The helical face of this bacterial DUF2799 domain-containing protein poses a problem of mixed chemistry: exposed leucine, valine and methionine side chains lie among acidic and basic ones. A binder has to cover the nonpolar surface without burying charges that have no partner.

Target sequence: MKRNVFLLLILLLAGCATLSREQCQQGDWFGIGMTDGLGGEQASRLEQHVRACAEYGLPVDRQHYFAGRDQGLREYCRYANAFVTGLAGSRYQHVCPPAIDATFAHYNQAAYEVYRIKQELASVDGQISSVEDRLRDSGLSKDRRRELRQELRELDRRYDRLRADLHDSQRYLEHLMDESRSRHSP

Starting design, a 64-residue minibinder: RRRRDDDDDDYFIIQIALVLKKQAMHRMRKKGNTKLRKLYIFLNRFIDDYDDYKIVKIVILDAS

Backbone model:
């Protein structure tokens, strides 16, 4: 890999700061906390903000940050949101009150399982398309063509298994959503 | 009971709301303000007002 491309890759990895200089200067710590709470971020995210703003010699306001985060978490910690966030591929980070933490986690995990299987189906579908494209090469040897056809059969079987798993996971999720309607939601 | 066309409209509306919610969170992380946070909470409540069964059914149908 050329040196300039390698340096660009390093710069991309080093650009993982959680806050910009402007955000650190504005000092809207209640707002920053609110955004983190609305997103279900762990309290330890404040330490990432401390490090980001320390790069600029700027302090953080812990009291206002946690006040904002607490308010955002009241919006985040709803059973309906456990399902919506899981289906969108977001894993629960155990940030809700003890009284609902286990149930929220269970609902989120069931929804996340549906998302996970959908991702696997998309991946297998891409692999099937790739093998089909390679089989269109008229220059393939008989042995290589046979290998690709065997790979395609294995991919088709895996796809069918994943579709069955998806169906089962969706039925289980529907059951949990029905259950959640009978609970007293926060 | 409403016709299937009503369910298709709900699907489209819910999908738009989910996209807007994702965009609002992205912008809040970069340059948050009170209007964006209020929009995000509004979208949460808008999505919640739909029957959870419809949301699950819409998501399941989109999987195929």
């Amino acid at each position: 890999m050329k040196r300039n491309v390698f340096l660009l890759l390093i710069l991309l990895l080093a650009g993982c700061a959680t806050l910009s200089r402007e955000q650190c200067q504005q000092g809207d710590w209640f707002g920053i906390g609110m955004t983190d709470g609305l997103g279900g971020e762990q309290a330890s995210r404040l330490e990432q903000h401390v490090r980001a703003c320390a790069e600029y010699g700027l302090p953080v306001d812990r009291q206002h940050y946690f006040a904002g985060r607490d308010q955002g978490l009241r919006e985040y910690c709803r059973y309906a949101n456990a399902f919506v966030t899981g289906l969108a591929g977001s894993r629960y980070q155990h940030v809700c009150p003890p009284a609902i933490d286990a149930t929220f986690a269970h609902y989120n995990q069931a929804a996340y399982e549906v998302y996970r299987i959908k991702q696997e189906l998309a991946s297998v579908d891409g692999q099937i398309s790739s093998v089909e494209d390679r089989l269109r090469d008229s220059g393939l040897s008989k042995d290589r063509r046979r290998e690709l056809r065997q790979e395609l059969r294995e991919l088709d079987r895996r796809y069918d298994r994943l579709r069955a798993d998806l169906h089962d996971s969706q039925r289980y999720l529907e059951h949990l959503m029905d259950e959640s309607r009978s609970r007293h939601s926060p | 009971r409403r016709r299937r066309d009503d369910d298709d409209d709900d699907y489209f509306i819910i999908q738009i709301a989910l996209v807007l919610k994702k965009q609002a969170m992205h912008r809040m992380r970069k340059k948050g303000n009170t209007k964006l946070r209020k929009l995000y909470i509004f979208l949460n409540r808008f999505i919640d007002d739909y029957d959870d069964y419809k949301i699950v059914k819409i998501v399941i149908l989109d999987a195929s």

All structures here were modelled, and every verdict on binding is a prediction from those models, not a measurement. Each step was built on and compared with the baseline, the best design up to that point. Residues belong to the binder unless marked as the target's.

## Step 1: Met28, Lys30 and Tyr40

Glutamine in place of Met28, tyrosine in place of Lys30 and isoleucine in place of Tyr40 made a far poorer predicted binder. Met28 in helix 1 and Tyr40 in helix 2 had both rested against target Leu38, while Lys30 made a backbone hydrogen bond with target Gln23. The variant could not be placed reliably on the target, and the starting design remained the baseline.

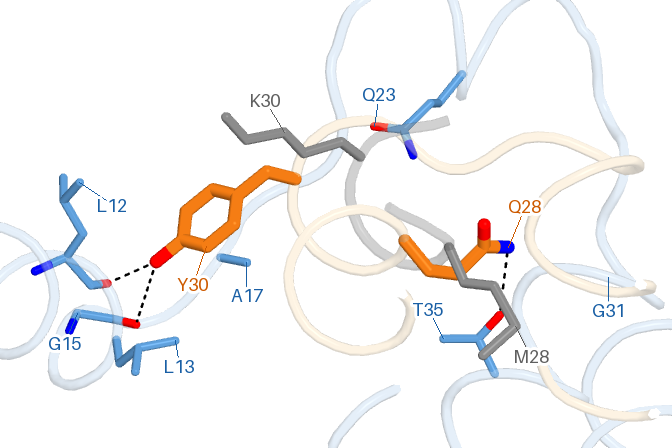
Tyrosine in place of Lys30 and glutamine in place of Met28 near target Gln23, Gly31 and Thr35, with old side chains gray, new ones orange and target residues blue. Each close-up shows one of several predicted models, with close polar atoms joined by dashes; a bond that most other predictions lack is treated as absent in the text.

## Step 2: Lys21

With asparagine in place of Lys21, the design was a much poorer predicted binder. This helix 1 lysine had only grazed target Asn81 and Val84, yet the model no longer found a convincing complex. Such light contacts do not explain so large a loss.

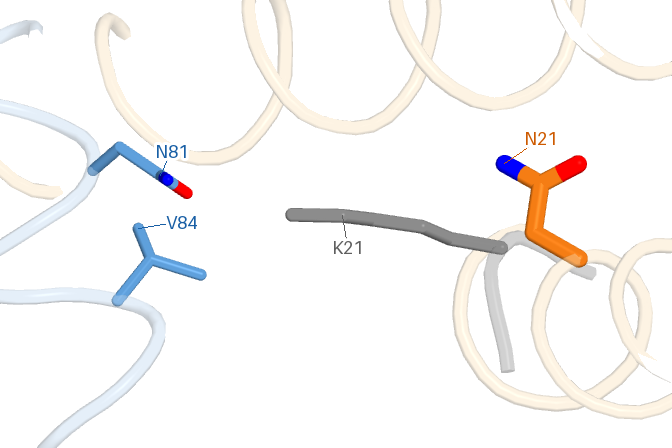
Asparagine in place of Lys21, overlaid on the earlier pose beside target Asn81 and Val84.

## Step 3: Arg45, Val59 and Ile60

Lysine in place of Arg45, alanine in place of Val59 and threonine in place of Ile60 gave a comparable predicted binder, which was not kept. Position 45 lost its salt bridge to target Glu75. In helix 3, Ala59 preserved valine's contacts with target Leu87 and Lys118, and Thr60 added a hydrogen bond to target Gln170 and contact with target Lys118. Gains and losses may have cancelled.

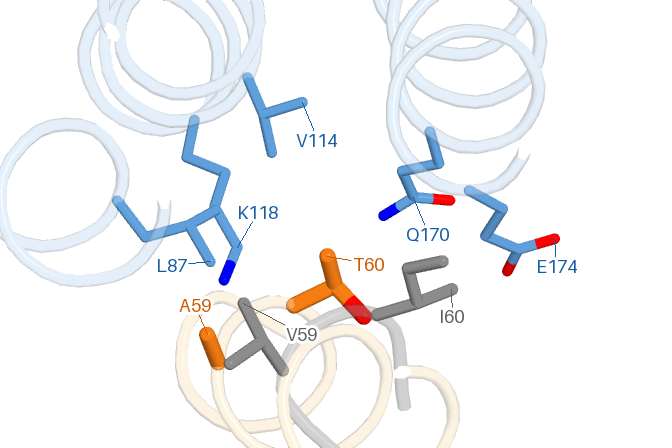
Threonine in place of Ile60 and alanine in place of Val59, with target Leu87, Lys118 and Gln170.

## Step 4: Tyr11, Met25 and Ala63

Aspartate in place of Tyr11, arginine in place of Met25 and serine in place of Ala63 produced a far poorer predicted binder, with no dependable placement. Tyr11 had made no lasting contact and Ala63 only brushed target Lys118, but Met25 had lain against target Leu38. A charge at that nonpolar contact is a plausible cause, though it was not tested alone.

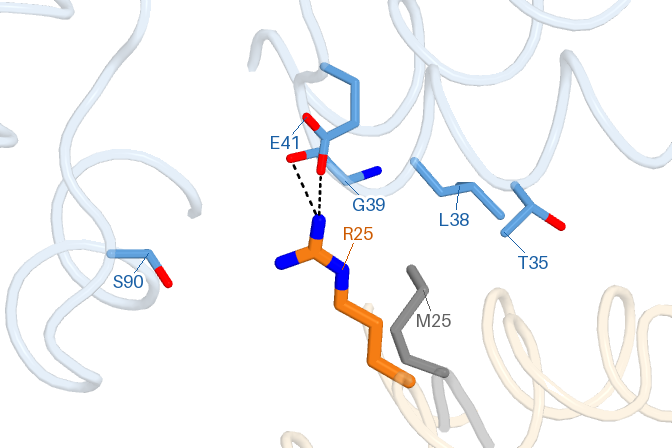
Arginine in place of Met25, with target Thr35, Leu38 and Glu41.

## Step 5: Arg37

Isoleucine in place of Arg37 made a better predicted binder and became part of the baseline. The helix 2 arginine had formed a salt bridge with target Asp28 and touched target Gly31 and Met34; isoleucine kept only the methionine contact. A compact hydrocarbon probably suited that neighbour, and an exposed ion pair is often worth little because water competes for both charges.

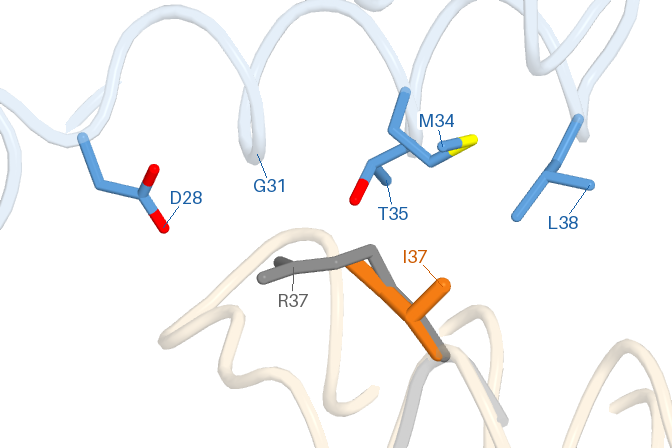
Isoleucine in place of Arg37, with target Asp28, Gly31 and Met34.

## Step 6: Gly32 and Asn44

Proline in place of Gly32 and isoleucine in place of Asn44 yielded a better predicted binder, and both were carried forward. The loop glycine had hardly reached target Gln23, whereas proline settled against target Gly31 and Ile32. Ile44 gave up a hydrogen bond to target Glu75 but still leaned on that residue. A stiffer loop or more buried hydrocarbon may have helped; the two effects were not separated.

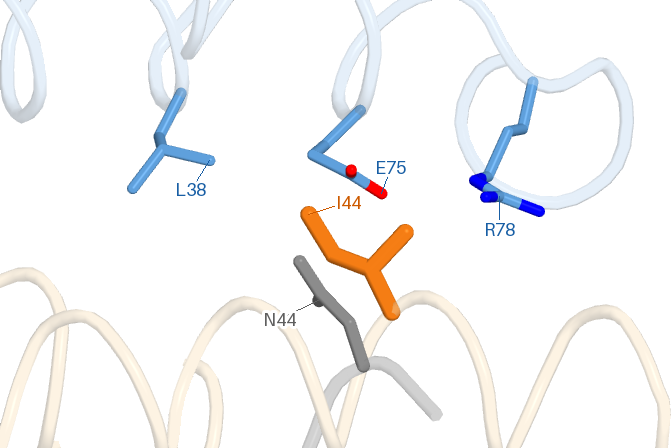
Isoleucine in place of Asn44, with target Leu38, Glu75 and Arg78.

## Step 7: Lys21

Phenylalanine in place of Lys21 left a much poorer predicted binder. In this baseline, the lysine lay against target Val84 and hydrogen-bonded to target Asn81. The ring kept the valine contact but had no donor for the asparagine, which suggests that a polar tip mattered here.

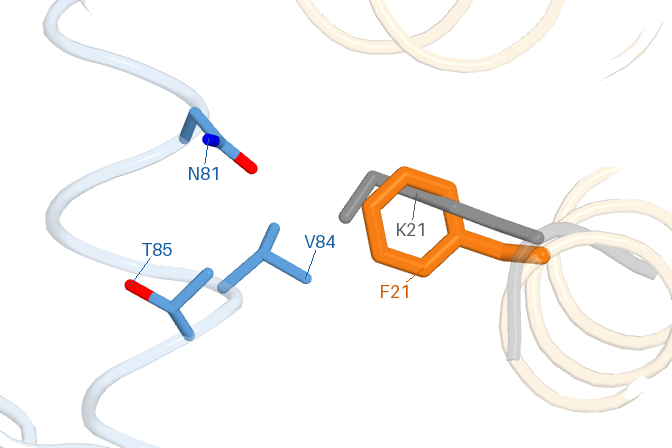
Phenylalanine in place of Lys21, with target Asn81, Val84 and Thr85.

## Step 8: Met28

On its own, glutamine in place of Met28 gave a far poorer predicted binder. Methionine had covered target Leu38, and without it no reliable complex emerged. Glutamine is similar in length, so its polar amide was the likely problem. This replacement could also account for the result of step 1.

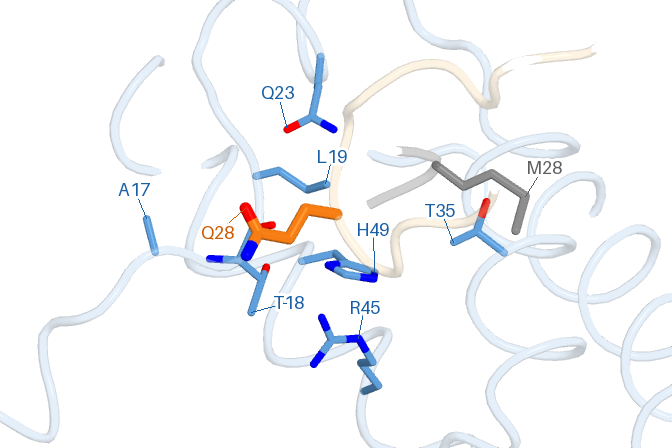
Glutamine in place of Met28, overlaid on the earlier pose near target Leu19, Gln23 and Thr35.

## Step 9: Lys21 and Ile60

The variant with tyrosine in place of Lys21 and phenylalanine in place of Ile60 was a much poorer predicted binder. Ile60 had nestled among target Val84, Leu87 and Met177. The binder shifted, leaving Phe60 without a steady partner and Tyr21 on target Val84 with no bond to target Asn81. This pair alone could not show which replacement was responsible.

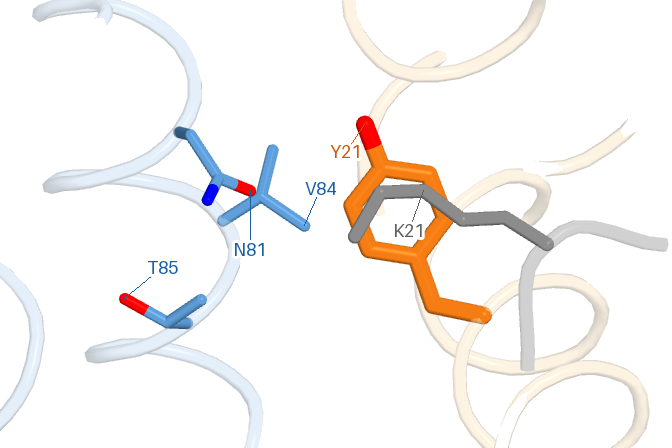
Tyrosine in place of Lys21, with target Asn81, Val84 and Thr85.

## Step 10: Arg29

Lysine in place of Arg29 made neither a better nor a poorer predicted binder, so the baseline kept arginine. This helix 1 position lost salt bridges to target Asp36 and Glu41 but retained its backbone hydrogen bond with target Gln23. Relief of repulsion from target Arg45 may have compensated, or the bridges may have contributed little.

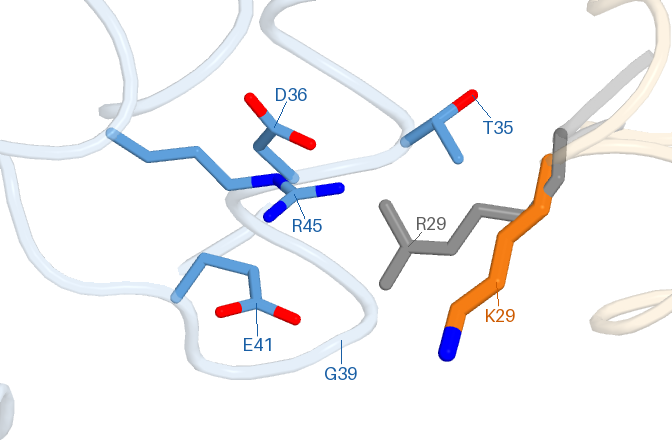
Lysine in place of Arg29, with target Asp36, Glu41 and Arg45.

## Step 11: Asp48

Leucine in place of Asp48 resulted in a poorer predicted binder. The helix 2 aspartate had paired with target Arg78. Leucine reached target Asn81 and Val84 but gave up the salt bridge, and Lys21 lost its hold on those same residues. The added nonpolar contact apparently did not repay these losses.

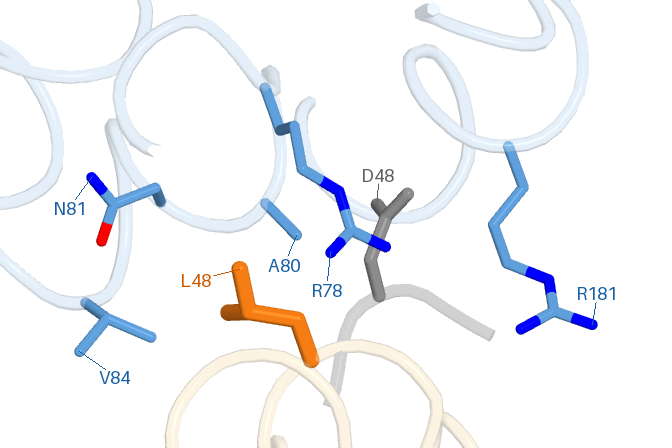
Leucine in place of Asp48, with target Arg78, Ala80, Asn81 and Val84.

## Step 12: Lys21, Ile60 and Asp62

Valine in place of Lys21, phenylalanine in place of Ile60 and leucine in place of Asp62 made a far poorer predicted binder. The binder moved, and none of the new residues held a steady contact. Asp62 had only skimmed target Lys118, so the likelier costs were Lys21's bond to target Asn81 and Ile60's nonpolar seat.

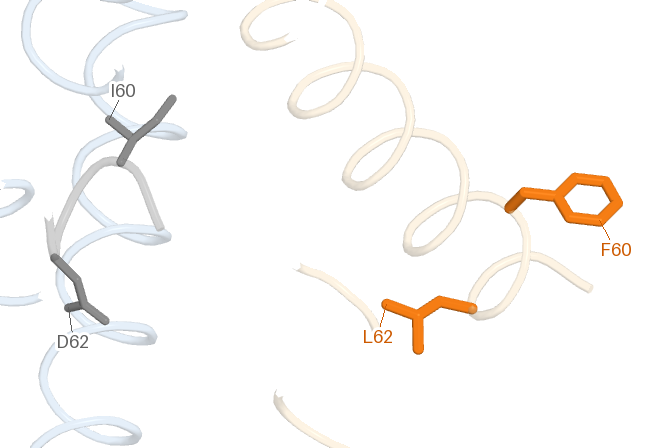
Phenylalanine in place of Ile60 and leucine in place of Asp62, with the old binder overlaid on the new pose and no target residue near enough to draw.

## Step 13: Lys21, Arg29 and Tyr53

With tyrosine in place of Lys21, lysine in place of Arg29 and proline in place of Tyr53, the design was a better predicted binder, and all three entered the baseline. Tyr21 lay on target Val84 and hydrogen-bonded to target Asn81, as phenylalanine could not. Lys29 had no lasting contact, and Pro53 in helix 3 took over tyrosine's contact with target Arg181. Met25 moved from target Leu38 to target Thr85 and Ala88. The gain cannot be assigned to any one replacement.

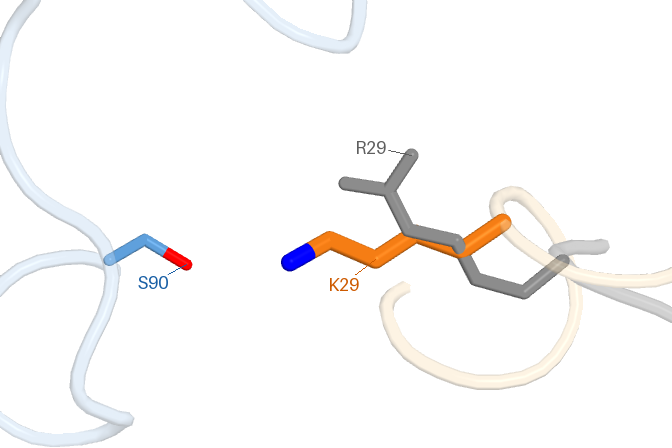
Lysine in place of Arg29 near target Ser90, with the old binder overlaid on the new pose.

## Step 14: Lys29, Pro53 and Ala63

Glutamate in place of Lys29, isoleucine in place of Pro53 and methionine in place of Ala63 gave a much poorer predicted binder. Position 29 stayed unengaged and Ile53 added contact with target Met177, but position 63 lost its backbone hydrogen bond with target Lys118. Met25 also left target Thr85 and Ala88, so the harm may have been spread across the interface.

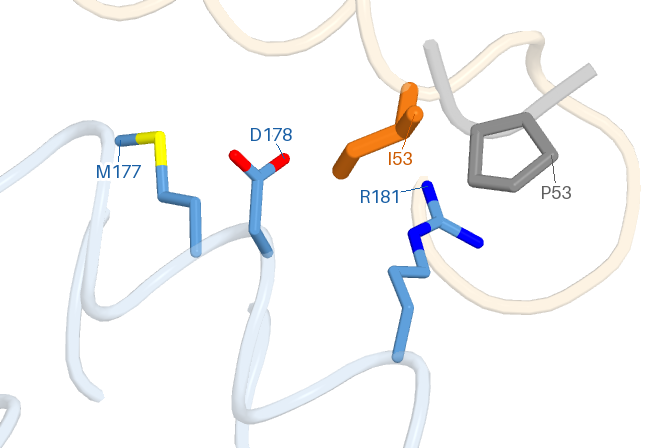
Isoleucine in place of Pro53, with target Met177, Asp178 and Arg181.

## Step 15: Asp49, Pro53 and Leu61

Tryptophan in place of Asp49, glutamate in place of Pro53 and phenylalanine in place of Leu61 produced a far poorer predicted binder that could not be positioned with confidence. Asp49 had formed a salt bridge with target Arg78, Pro53 had touched target Arg181, and Leu61 had fitted against target Leu173, Glu174 and Met177. Lost charge pairing or added bulk could each have contributed.

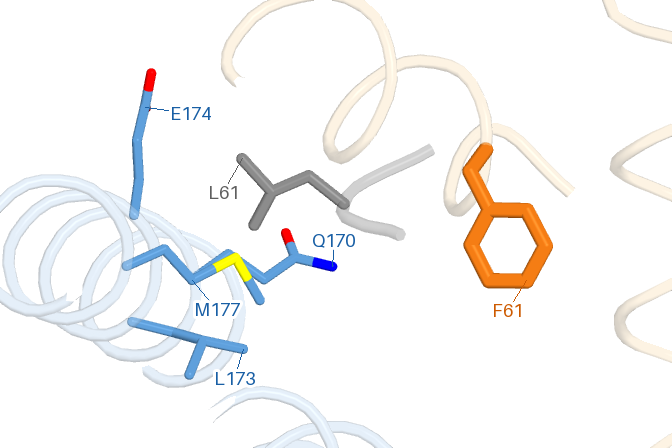
Phenylalanine in place of Leu61, overlaid on the earlier pose beside target Leu173, Glu174 and Met177.

## Step 16: Ile60

Tried alone, phenylalanine in place of Ile60 made a much poorer predicted binder. Isoleucine had touched target Met177, and the ring additionally reached target Phe83, Val84 and Leu87. However, Leu61 came off target Leu173, and Asp48 lost its hydrogen bond to the backbone of target Ala80. The bulk probably disturbed the wider fit, consistent with steps 9 and 12.

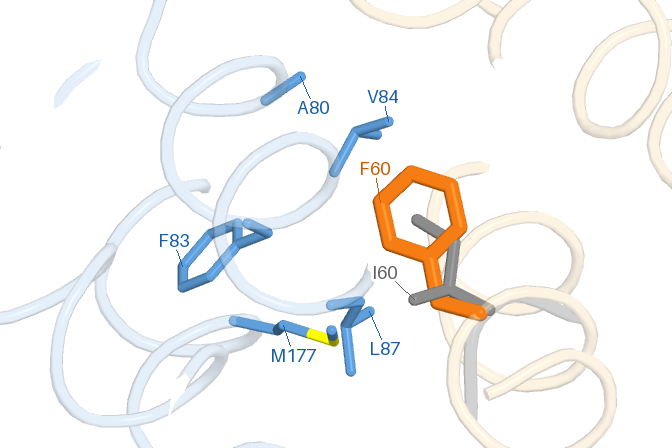
Phenylalanine in place of Ile60 among target Phe83, Val84, Leu87 and Met177, with the old binder overlaid on the new pose.

## Step 17: Asp49

Glutamate in place of Asp49 yielded a far poorer predicted binder. Either acid at this helix 2 position formed a salt bridge with target Arg78, so the contacts do not explain the result.

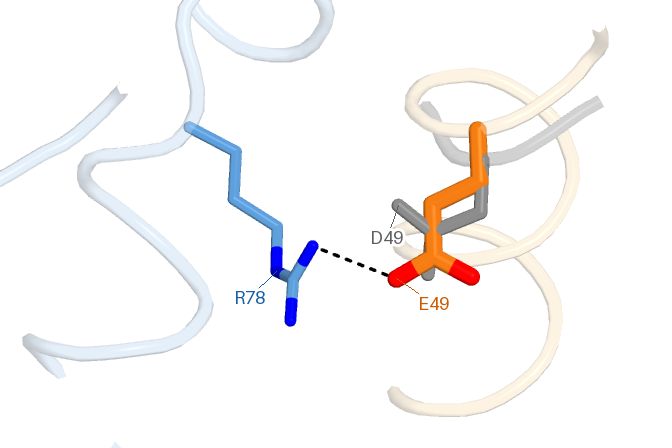
Glutamate in place of Asp49, with target Arg78.

## Step 18: Tyr40

Methionine in place of Tyr40 left the design a much poorer predicted binder. Tyrosine had rested on target Leu38, which methionine scarcely reached. The binder shifted, and Met25 slipped off target Thr85 and Ala88. The broad, rigid ring may have steadied the binder in a way a flexible chain could not.

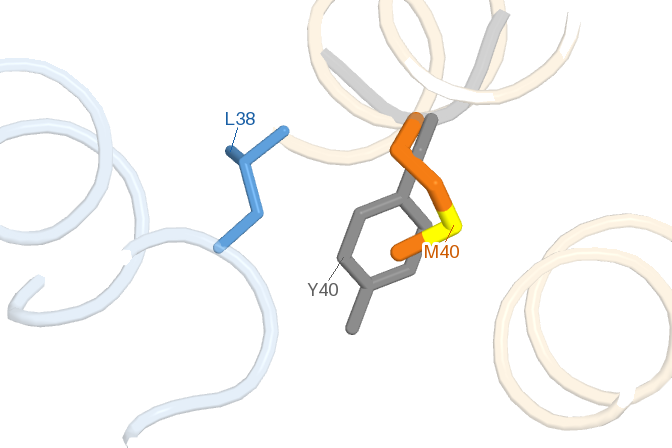
Methionine in place of Tyr40 beside target Leu38, with the old binder overlaid on the new pose.

## The resulting design and what the target favored

The best design came from step 13 and was a far better predicted binder than the start, with a confidently modelled interface. It carried Tyr21, Lys29, Pro32, Ile37, Ile44 and Pro53.

Final sequence: RRRRDDDDDDYFIIQIALVLYKQAMHRMKKKPNTKLIKLYIFLIRFIDDYDDPKIVKIVILDAS

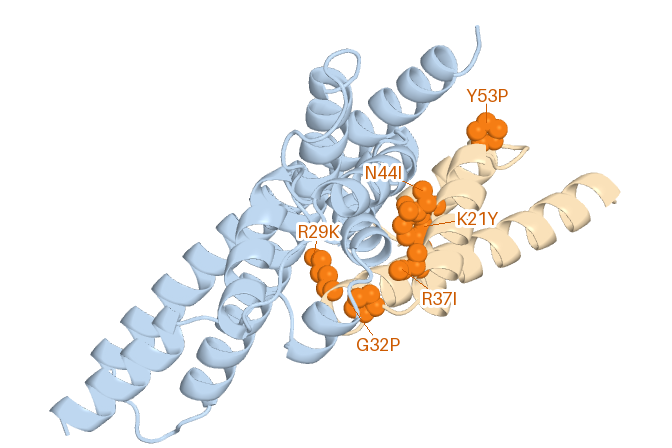
The final complex, with the target pale blue, the binder pale orange and side chains that differ from the start as orange spheres.

The predictions favored nonpolar cover for target Leu38, supplied by Met28, Ile41 and the ring of Tyr40. Isoleucine was preferred to arginine at position 37, and Pro32 and Ile44 helped as a pair. Met25 covered target Thr85 and Ala88, while position 21 appeared to need a long side chain that could lie on target Val84 and hydrogen-bond to target Asn81. Around target Leu173 and Met177, the favored design used aliphatic Ile60 and Leu61.

Among the charges, the predictions favored aspartates at 48 and 49 facing target Arg78. Arg45 paired with target Glu75, and Lys57 with target Glu174 and Asp178, though neither was tested alone; the salt bridges at position 29 were dispensable. The predictions argued against a polar amide at 28, methionine at 40, asparagine or phenylalanine at 21, leucine at 48, a longer acid at 49, and phenylalanine at 60, even when it touched more of the target.